Biochemist: The target is 2-dehydro-3-deoxyphosphogluconate aldolase from Chloracidobacterium: MSADDLLQRFFTRRLIASLRSASAEIAVQSARILIESGIRIIEVPHATPGAMRVIGDIRHQFGDDVAIGIGDAPTIEAVDRAIKANAQFATLAYDNARVVDFCRKRHLLAIPAGATPREVALLAERGASLVRVFPVAAFGGAVYLGHLRRALPNVHLLAAGGINLADVADYFRAGASVVAVGSGLFPSLADGRPDFAALADRARQLLATPIPPLA

The starting nanobody, numbered sequentially along its chain, is: EVQLVESGGGLVQPGGSLRLSCAASGFPIKYMTMSWVRQAPGKGLEWIGRIVASGTINYNPSLKSLVTISRDNSKNTLYLQMNSLRAEDTATYYCAKEAPVQLGPPGDYDGIDYWGQGTTVTVSS

The two are predicted to dock like this:
């Protein structure tokens, strides 16, 4: 899948599932359930146990049917390993210039992050097509995102960090172009094990979110 | 497939004005950094300027007073307005598209992944 096709998928599908798993085996099973439910963009956090194996296994099983990337990539070394596992994109926790430059030179789609209007504006002025607002819930959630949109009406925003499933529609109404959901998708059973049936139900709830047209 | 088609070139008198168009297909220009580049006969490429996804525009400082870049996202079209044209502005003018999420410096050709065929502008009395 070309980088242009990938970015278009972000702007047409508009929903990202960010995996939350205690093991590579659970992560792969979770991804399979999400994809079978209709999720088409998955972020594997760098800190996921066996993250590179998880990326590689999903890429092998599903090819371009799903877009798979490394999340919160902290270093050039982490991104290099993700590229070797056939990751298609990287999200960052902040504007890490060295990591962004490495992604650019390796033709990997990078989504840098900012939290404040200045940080977001500087990334957009430098040509970022999509800017991650992270961690958006800690800054005030959808209300905060709305303030950012009013200040920066021409910037496409990926809302990420602490988003509850029930609030996803609010983020889109506030002007998010893309929304990422992590822990809000991943319920546990009473004994702490993953609840895969509930995961599938939450994925369908996420996909049923009414999403207004892009501004 | 990505296509970039320039138009609006031709013969113009010194001091005249001309607007070039670049019709893009296969991708929405509103998400991308788009550039104009020119090549005078027998010379190398000269970067003119770019417009990024957010609408920020950067110009080659030597050309800034002579050109204006704009776009119409609803028509998926990039424009180059040129004023007070001189004989040295005779060139083939190219529309170019950068790879997605490009955070390179202005005027960096390394980020360009697609070029148009070009349109020729001749400034002659």
């Amino acid at each position: 899948m070309s980088a242009d096709d990938l970015l278009q998928r972000f702007f047409t599908r508009r929903l990202i599932a960010s995996l939350r798993s205690a093991s590579a085996e659970i992560a792969v099973q979770s991804a399979r359930i999400l994809i079978e439910s209709g999720i088409r963009i998955i972020e594997v956090p760098h800190a996921t146990p066996g993250a590179m194996r998880v990326i590689g296994d999903i890429r092998h099983q599903f090819g371009d049917d799903v877009a798979i990337g490394i999340g919160d990539a902290p270093t050039i070394e982490a991104v290099d390993r993700a590229i070797k596992a056939n990751a298609q994109f990287a999200t960052l926790a902040y504007d890490n210039a060295r990591v962004v430059d490495f992604c650019r030179k390796r033709h990997l789609l990078a989504i840098p992050a900012g939290a404040t209007p200045r940080e977001v504006a500087l990334l957009a002025e430098r040509g970022a097509s999509l800017v991650r607002v992270f961690p958006v819930a800690a800054f005030g959630g959808a209300v905060y995102l709305g303030h950012l949109r009013r200040a920066l009406p021409n910037v496409h925003l990926l809302a990420a960090g602490g988003i509850n499933l029930a609030d996803v529609a609010d983020y889109f109404r506030a002007g998010a172009s893309v929304v990422a959901v992590g822990s809000g998708l991943f319920p546990s059973l009473a004994d702490g094990r993953p609840d895969f049936a509930a995961l599938a139900d939450r994925a369908r709830q996420l996909l049923a979110t009414p999403i207004p047209p892009l501004a | 497939e990505v296509q970039l088609v320039e138009s609006g070139g031709g013969l113009v008198q010194p001091g005249g004005s001309l607007r070039l168009s670049c019709a893009a297909s296969g991708f929405p220009i509103k998400y991308m950094t788009m550039s104009w580049v020119r090549q005078a006969p027998g010379k190398g490429l000269e970067w003119i300027g770019r417009i990024v996804a957010s609408g920020t525009i950067n110009y080659n400082p030597s050309l800034k007073s002579l050109v204006t870049i704009s776009r119409d996202n609803s028509k998926n079209t990039l424009y180059l307005q040129m004023n007070s044209l001189r004989a040295e502005d005779t060139a083939t003018y190219y529309c170019a598209k950068e790879a997605p999420v490009q955070l390179g410096p202005p005027g960096d050709y390394d980020g360009i992944d697609y070029w148009g065929q070009g349109t020729t502008v001749t400034v002659s009395s």

All structures and binding outcomes here come from computational prediction rather than measurement.

What happens with V101→N in the binder's CDR3, where valine rests against the target's L109 and A110?

Structural biologist: Predicted affinity rises sharply, and this variant becomes the running best. Asparagine touches target L109 and A128 and hydrogen-bonds to the backbone of A110, S129 and L130. Its amide probably satisfies backbone groups that valine cannot pair with.

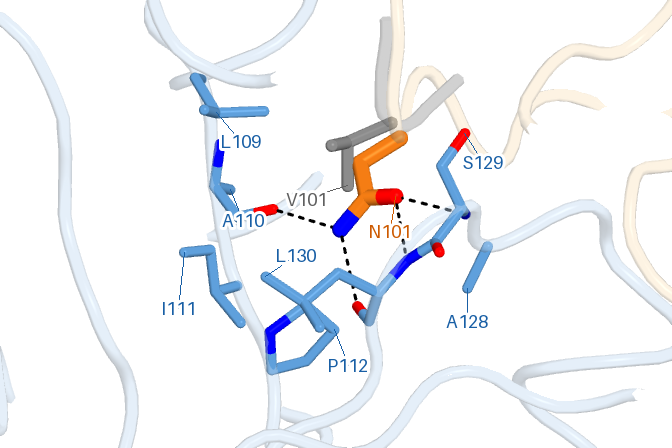
V101→N near target A110, S129 and L130, with the old side chain gray, the new one orange and target residues blue. Dashes in these pictures mark polar contacts in a single prediction; the text goes by what most predictions agree on, which may be fewer bonds.

Biochemist: And V52→E in CDR2? That valine lies against target G127.

Structural biologist: Computed binding goes far down, so valine stays. The binder can no longer be placed with confidence, leaving no contacts to interpret, though burying a charge against glycine could be costly.

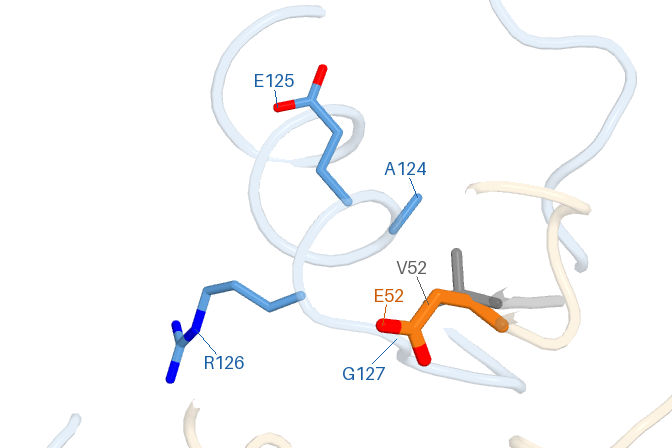
V52→E beside target E125, R126 and G127.

Biochemist: How about N101→T, replacing the asparagine that bonds to the target's backbone?

Structural biologist: It scores below the running best. Threonine touches only target A128 and loses the hydrogen bonds. Polarity alone seems insufficient without the amide's reach and geometry.

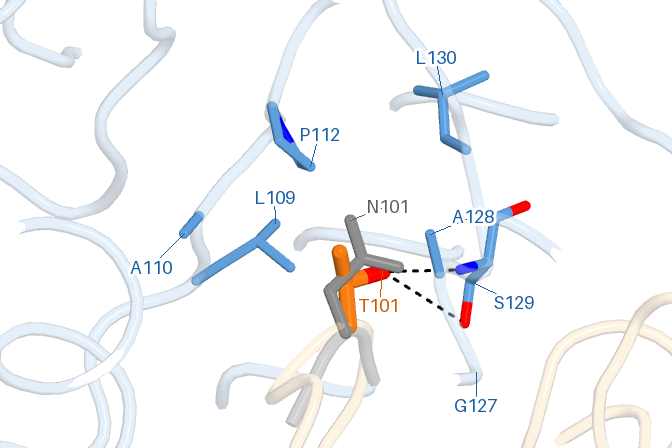
N101→T among target A110, A128, S129 and L130.

Biochemist: In CDR1, Y31 contacts target F11, H156 and L214, and its backbone bonds to S129. What does Y31→L do?

Structural biologist: Predicted binding is about the same, and tyrosine is retained. Leucine keeps just the F11 contact and the backbone bond, suggesting that the ring's other contacts add little.

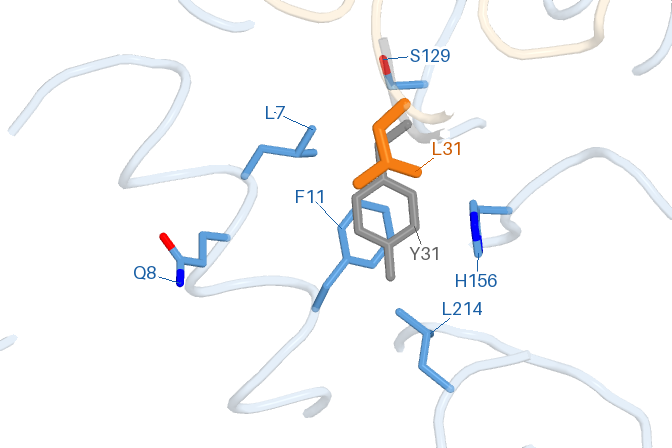
Y31→L near target F11, S129, H156 and L214.

Biochemist: CDR3's L103 sits among target V100, P112, R126, G127 and A128. What about L103→I?

Structural biologist: Predicted binding is stronger, so isoleucine joins N101 in the running best. It occupies the same pocket but trades target G127 for L123, while a few contacts shift elsewhere. Branching closer to the backbone may fit this largely nonpolar hollow better.

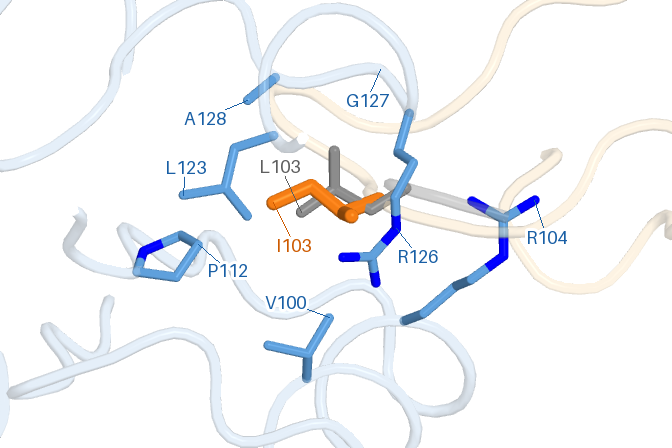
L103→I amid target V100, P112, L123 and A128.

Biochemist: What if F27→L, R50→E and I103→F come together? Binder F27 touches target D4, R50 lies near the similarly charged target R104, and I103 fills that pocket.

Structural biologist: Predicted affinity falls steeply, and none is kept. L27 touches target D4 and Q8, E50 finds no stable partner, and F103 has the same neighbors as isoleucine. The backbone bond between binder G104 and target R126 disappears. The ring may displace the loop, but the three replacements cannot be judged separately.

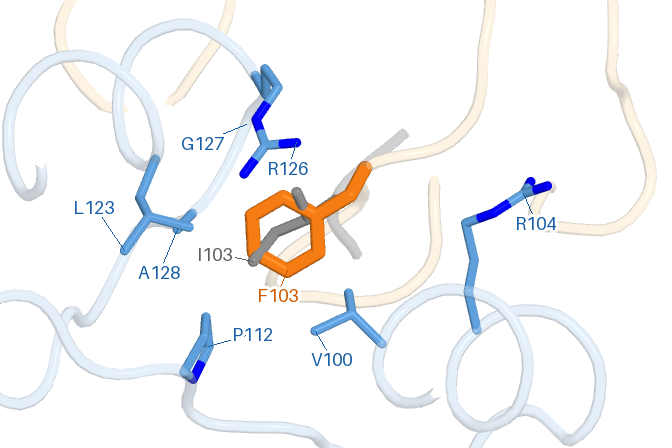
I103→F with target V100, P112, L123 and R126.

Biochemist: G111 in CDR3 only grazes target R104 and H107. How does G111→K fare?

Structural biologist: It scores far below the running best. Lysine lies against target R104, and binder S54 loses its bond to the backbone of target A124. Like charges may contribute, as may adding a side chain where the loop needs glycine's small size or flexibility.

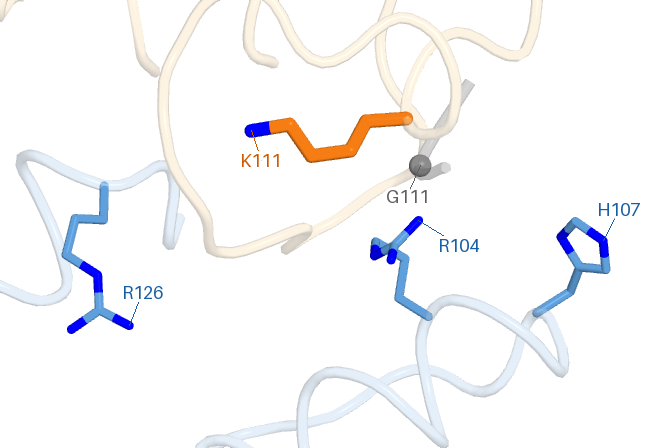
G111→K beside target R104, H107 and R126.

Biochemist: And I103→Y alone, where isoleucine contacts target V100, P112, L123, R126 and A128?

Structural biologist: Predicted binding is much weaker. Tyrosine keeps those neighbors and adds G127, but binder D110 loses its contacts with target R104 and K105, including a salt bridge to K105. Accommodating the large ring probably disturbs the rest of CDR3.

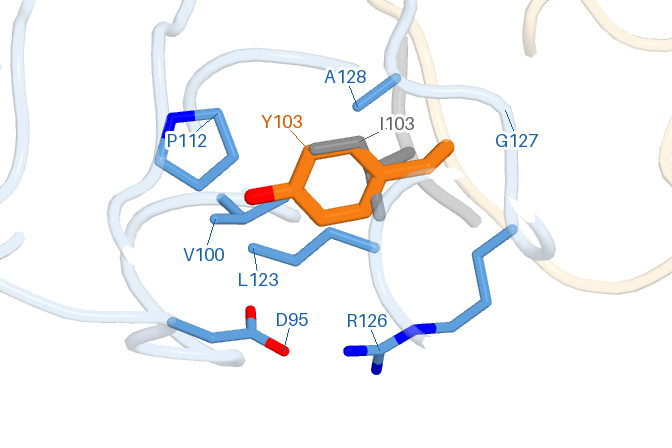
I103→Y among target V100, P112, L123 and G127.

Biochemist: What about swapping that same pocket isoleucine for an acid, I103→E?

Structural biologist: Computed binding goes down sharply, and isoleucine remains. No reliable bound arrangement emerges. My inference is that the pocket cannot compensate for stripping water from a carboxylate, even with target R126 nearby.

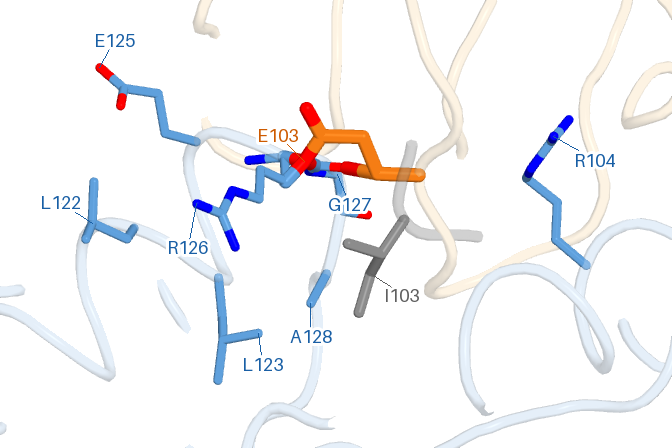
I103→E near target L123, R126 and A128.

Biochemist: Consider P28→Q, N101→I and I103→W together. Binder P28 brushes target Q8, N101 bonds to target A110, S129 and L130, and I103 occupies the pocket.

Structural biologist: This variant scores far below the running best. Q28 has no lasting contact, I101 lies against target H107, L108 and L109 without the hydrogen bonds, and W103 adds G127 to the pocket contacts. Both the missing amide and the extra bulk are plausible causes, though neither is isolated here.

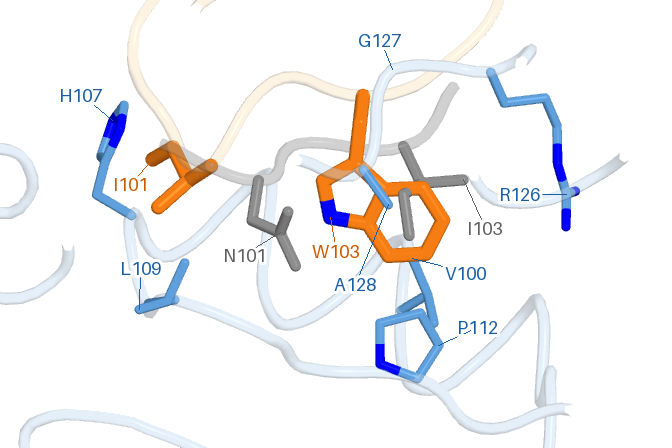
I103→W and N101→I with target V100, H107, L109 and R126.

Biochemist: CDR2's S54 hydrogen-bonds to the backbone of target A124. What follows from S54→L?

Structural biologist: Predicted affinity is essentially unchanged, so serine stays. Leucine gives up the bond and nestles against target A124, E125 and N154, apparently an even exchange.

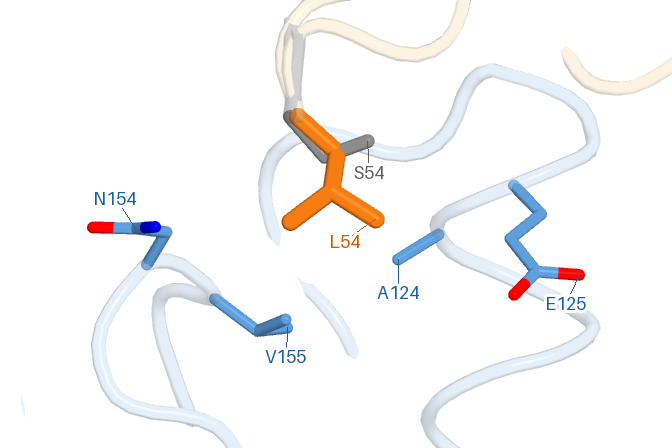
S54→L beside target A124, E125 and N154.

Biochemist: And P100→L? This CDR3 proline meets A3, D4 and L7 on a target helix.

Structural biologist: There is a large fall in predicted affinity. Leucine retains only L7, and binder Y31 and S54 lose contacts too. Proline's compact ring probably both fits the helix and holds the loop in shape.

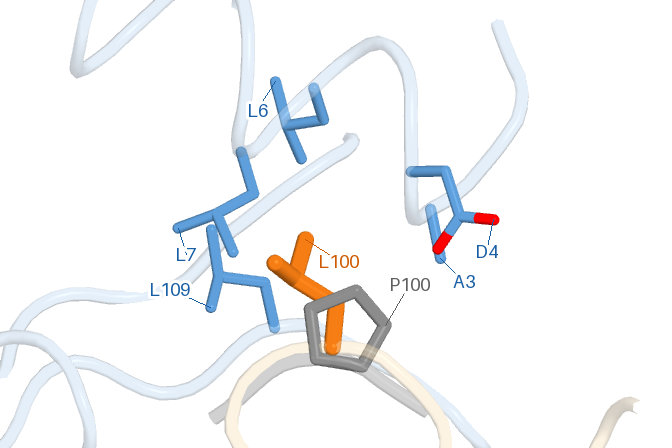
P100→L near target A3, D4 and L7.

Biochemist: Back at binder G111, with its faint contact to target R104 and H107, what does G111→W give?

Structural biologist: Much weaker predicted binding. Tryptophan reaches target R104 and K105, while binder Y31 loses target L7 and S54 loses its bond to target A124. Those losses also occur with lysine, which points to a cause beyond charge.

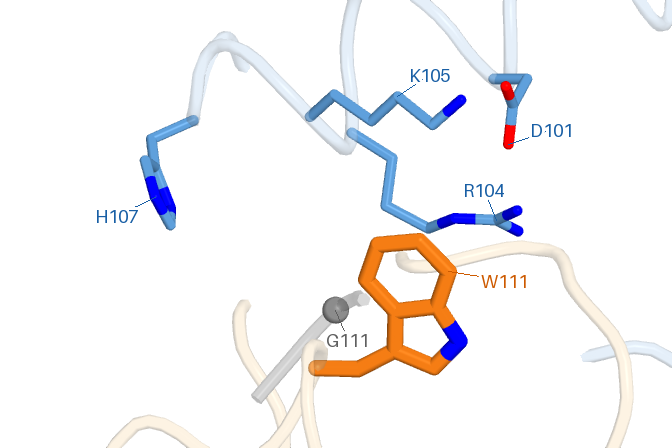
G111→W with target R104, K105 and H107.

Biochemist: And a smaller ring in place of that glycine, G111→F?

Structural biologist: Computed binding again goes far down, so glycine is kept. Phenylalanine contacts target R104, K105 and H107, but the salt bridge from binder E98 to R104 is lost. All three replacements suggest that this position needs glycine's size or backbone freedom more than added contact.

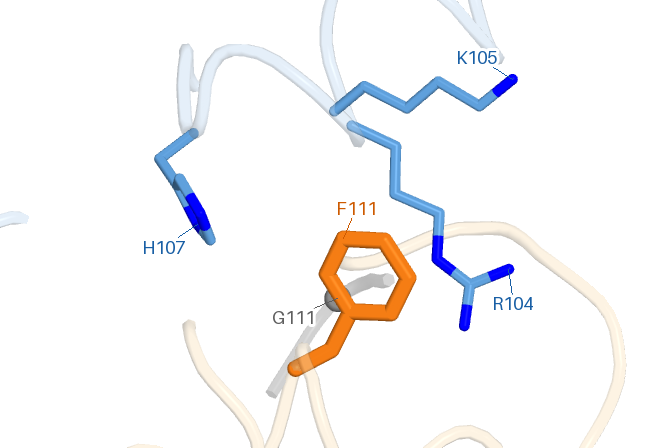
G111→F beside target R104, K105 and H107.

Biochemist: A53 in CDR2 touches target S129. How does A53→Q compare?

Structural biologist: It scores below the running best. Glutamine keeps that contact and bonds to the backbone of target A128 and N154, but neighboring binder S54 loses its own bond. The new bonds may not repay the cost of ordering and dehydrating a long polar side chain.

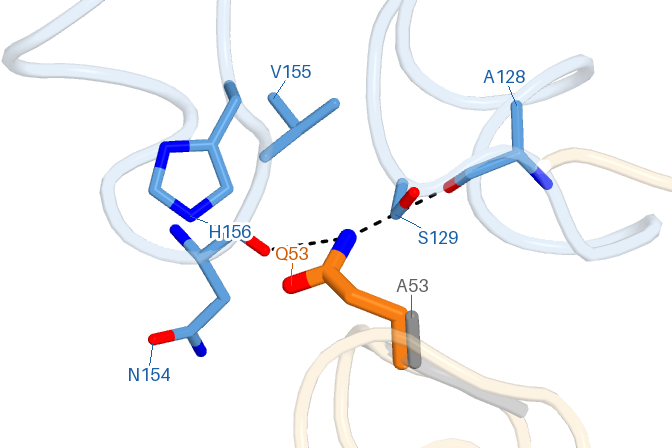
A53→Q near target A128, S129 and N154.

Biochemist: What about Y31→F, A53→P and Q102→S together? Binder Y31 now touches target L7, F11 and H156, with a backbone bond to S129. A53 also meets S129, while CDR3's Q102 lies against target R104 and bonds to the backbone of L108.

Structural biologist: Computed binding goes up, and all three enter the running best. F31 keeps only F11 and H156, P53 touches target G127 as well as S129, and S102 hydrogen-bonds to R104. Proline might steady CDR2, and serine might suit the arginine, but no single replacement can take the credit.

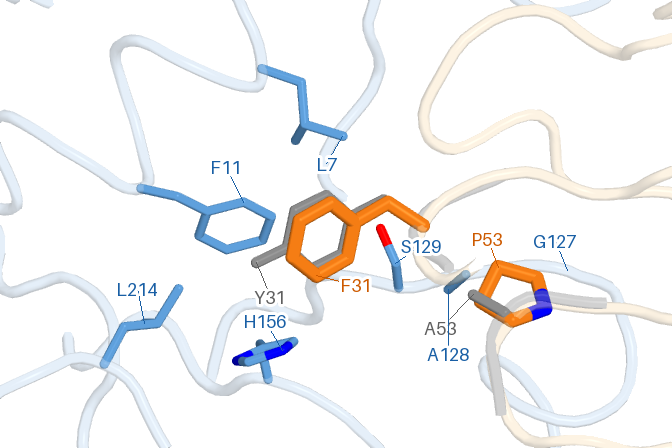
Y31→F and A53→P with target F11, G127, S129 and H156.

Biochemist: In this background, what does N101→T do? The asparagine still bonds to target A110, S129 and L130.

Structural biologist: Predicted binding is weaker, so asparagine stays. Threonine sits against target H107, L108 and L109, and contacts rearrange elsewhere. As before, losing the hydrogen bonds is the likely cause.

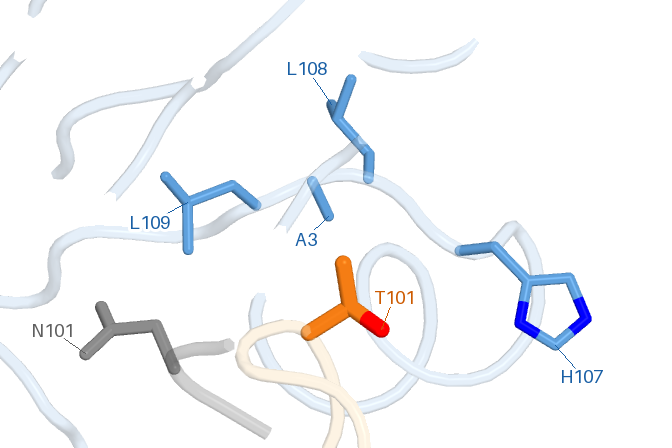
N101→T near target H107, L108 and L109, with the old binder laid onto the new pose.

Biochemist: And I103→L, with isoleucine still touching target V100, P112, L123, R126 and A128?

Structural biologist: Predicted affinity falls a long way, and isoleucine is retained. Leucine trades L123 for G127 and makes a backbone bond to R126, while binder E98 loses its salt bridge to target R104. Together with the opposite swap earlier, this suggests that the pocket distinguishes shapes even at equal size.

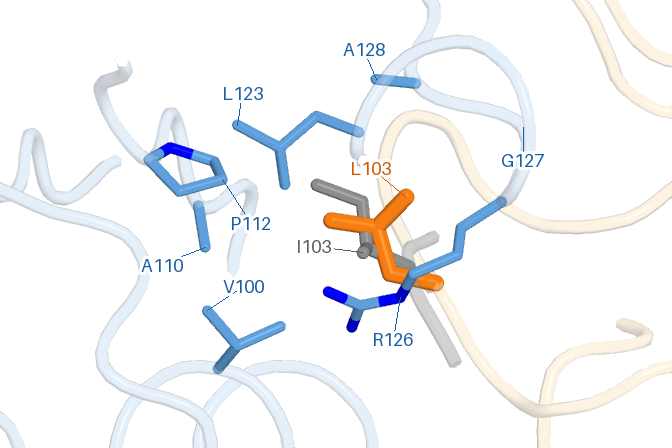
I103→L amid target V100, P112, L123 and G127.

Biochemist: Which variant ranks highest overall?

Structural biologist: The one carrying Y31→F, A53→P, V101→N, Q102→S and L103→I. Its interface is confidently modelled, and its predicted binding is far stronger than the starting nanobody's.

Its sequence is: EVQLVESGGGLVQPGGSLRLSCAASGFPIKFMTMSWVRQAPGKGLEWIGRIVPSGTINYNPSLKSLVTISRDNSKNTLYLQMNSLRAEDTATYYCAKEAPNSIGPPGDYDGIDYWGQGTTVTVSS

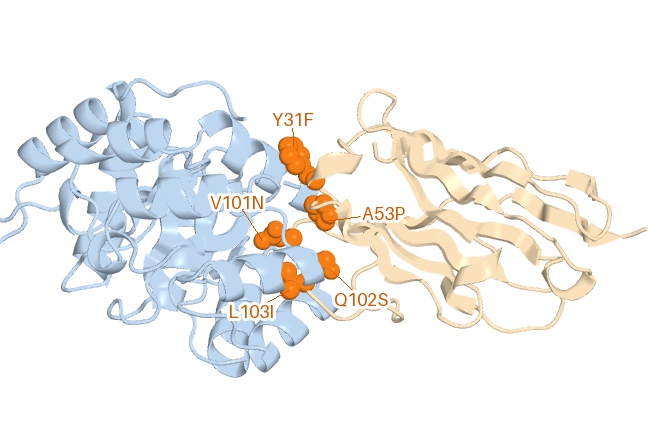
The whole final complex, with the target pale blue, the binder pale orange and side chains that differ from the start as orange spheres.

Biochemist: So what does this target want from a binder?

Structural biologist: The predictions favor an interface carried by CDR3: proline at 100 against the target helix bearing A3, D4 and L7, asparagine at 101 to pair with the backbone of target A110, S129 and L130, and isoleucine at 103 in the pocket lined by target V100, P112 and L123. Salt bridges surround this core, from binder K97 to target D4 and from binder E98 and D108 to target R104, though no variant replaces those residues.

They also favor glycine at binder position 111, valine over glutamate at 52, and F31, P53 and S102 as a set. Leucine is tolerated at 31 and 54. What they disfavor is losing the amide at 101, putting leucine, an aromatic ring or an acid at 103, adding bulk at 111, and placing leucine at 100 or glutamine at 53. Larger side chains often touch more of this target, yet predicted binding seems to depend more on matching its shape and satisfying its backbone.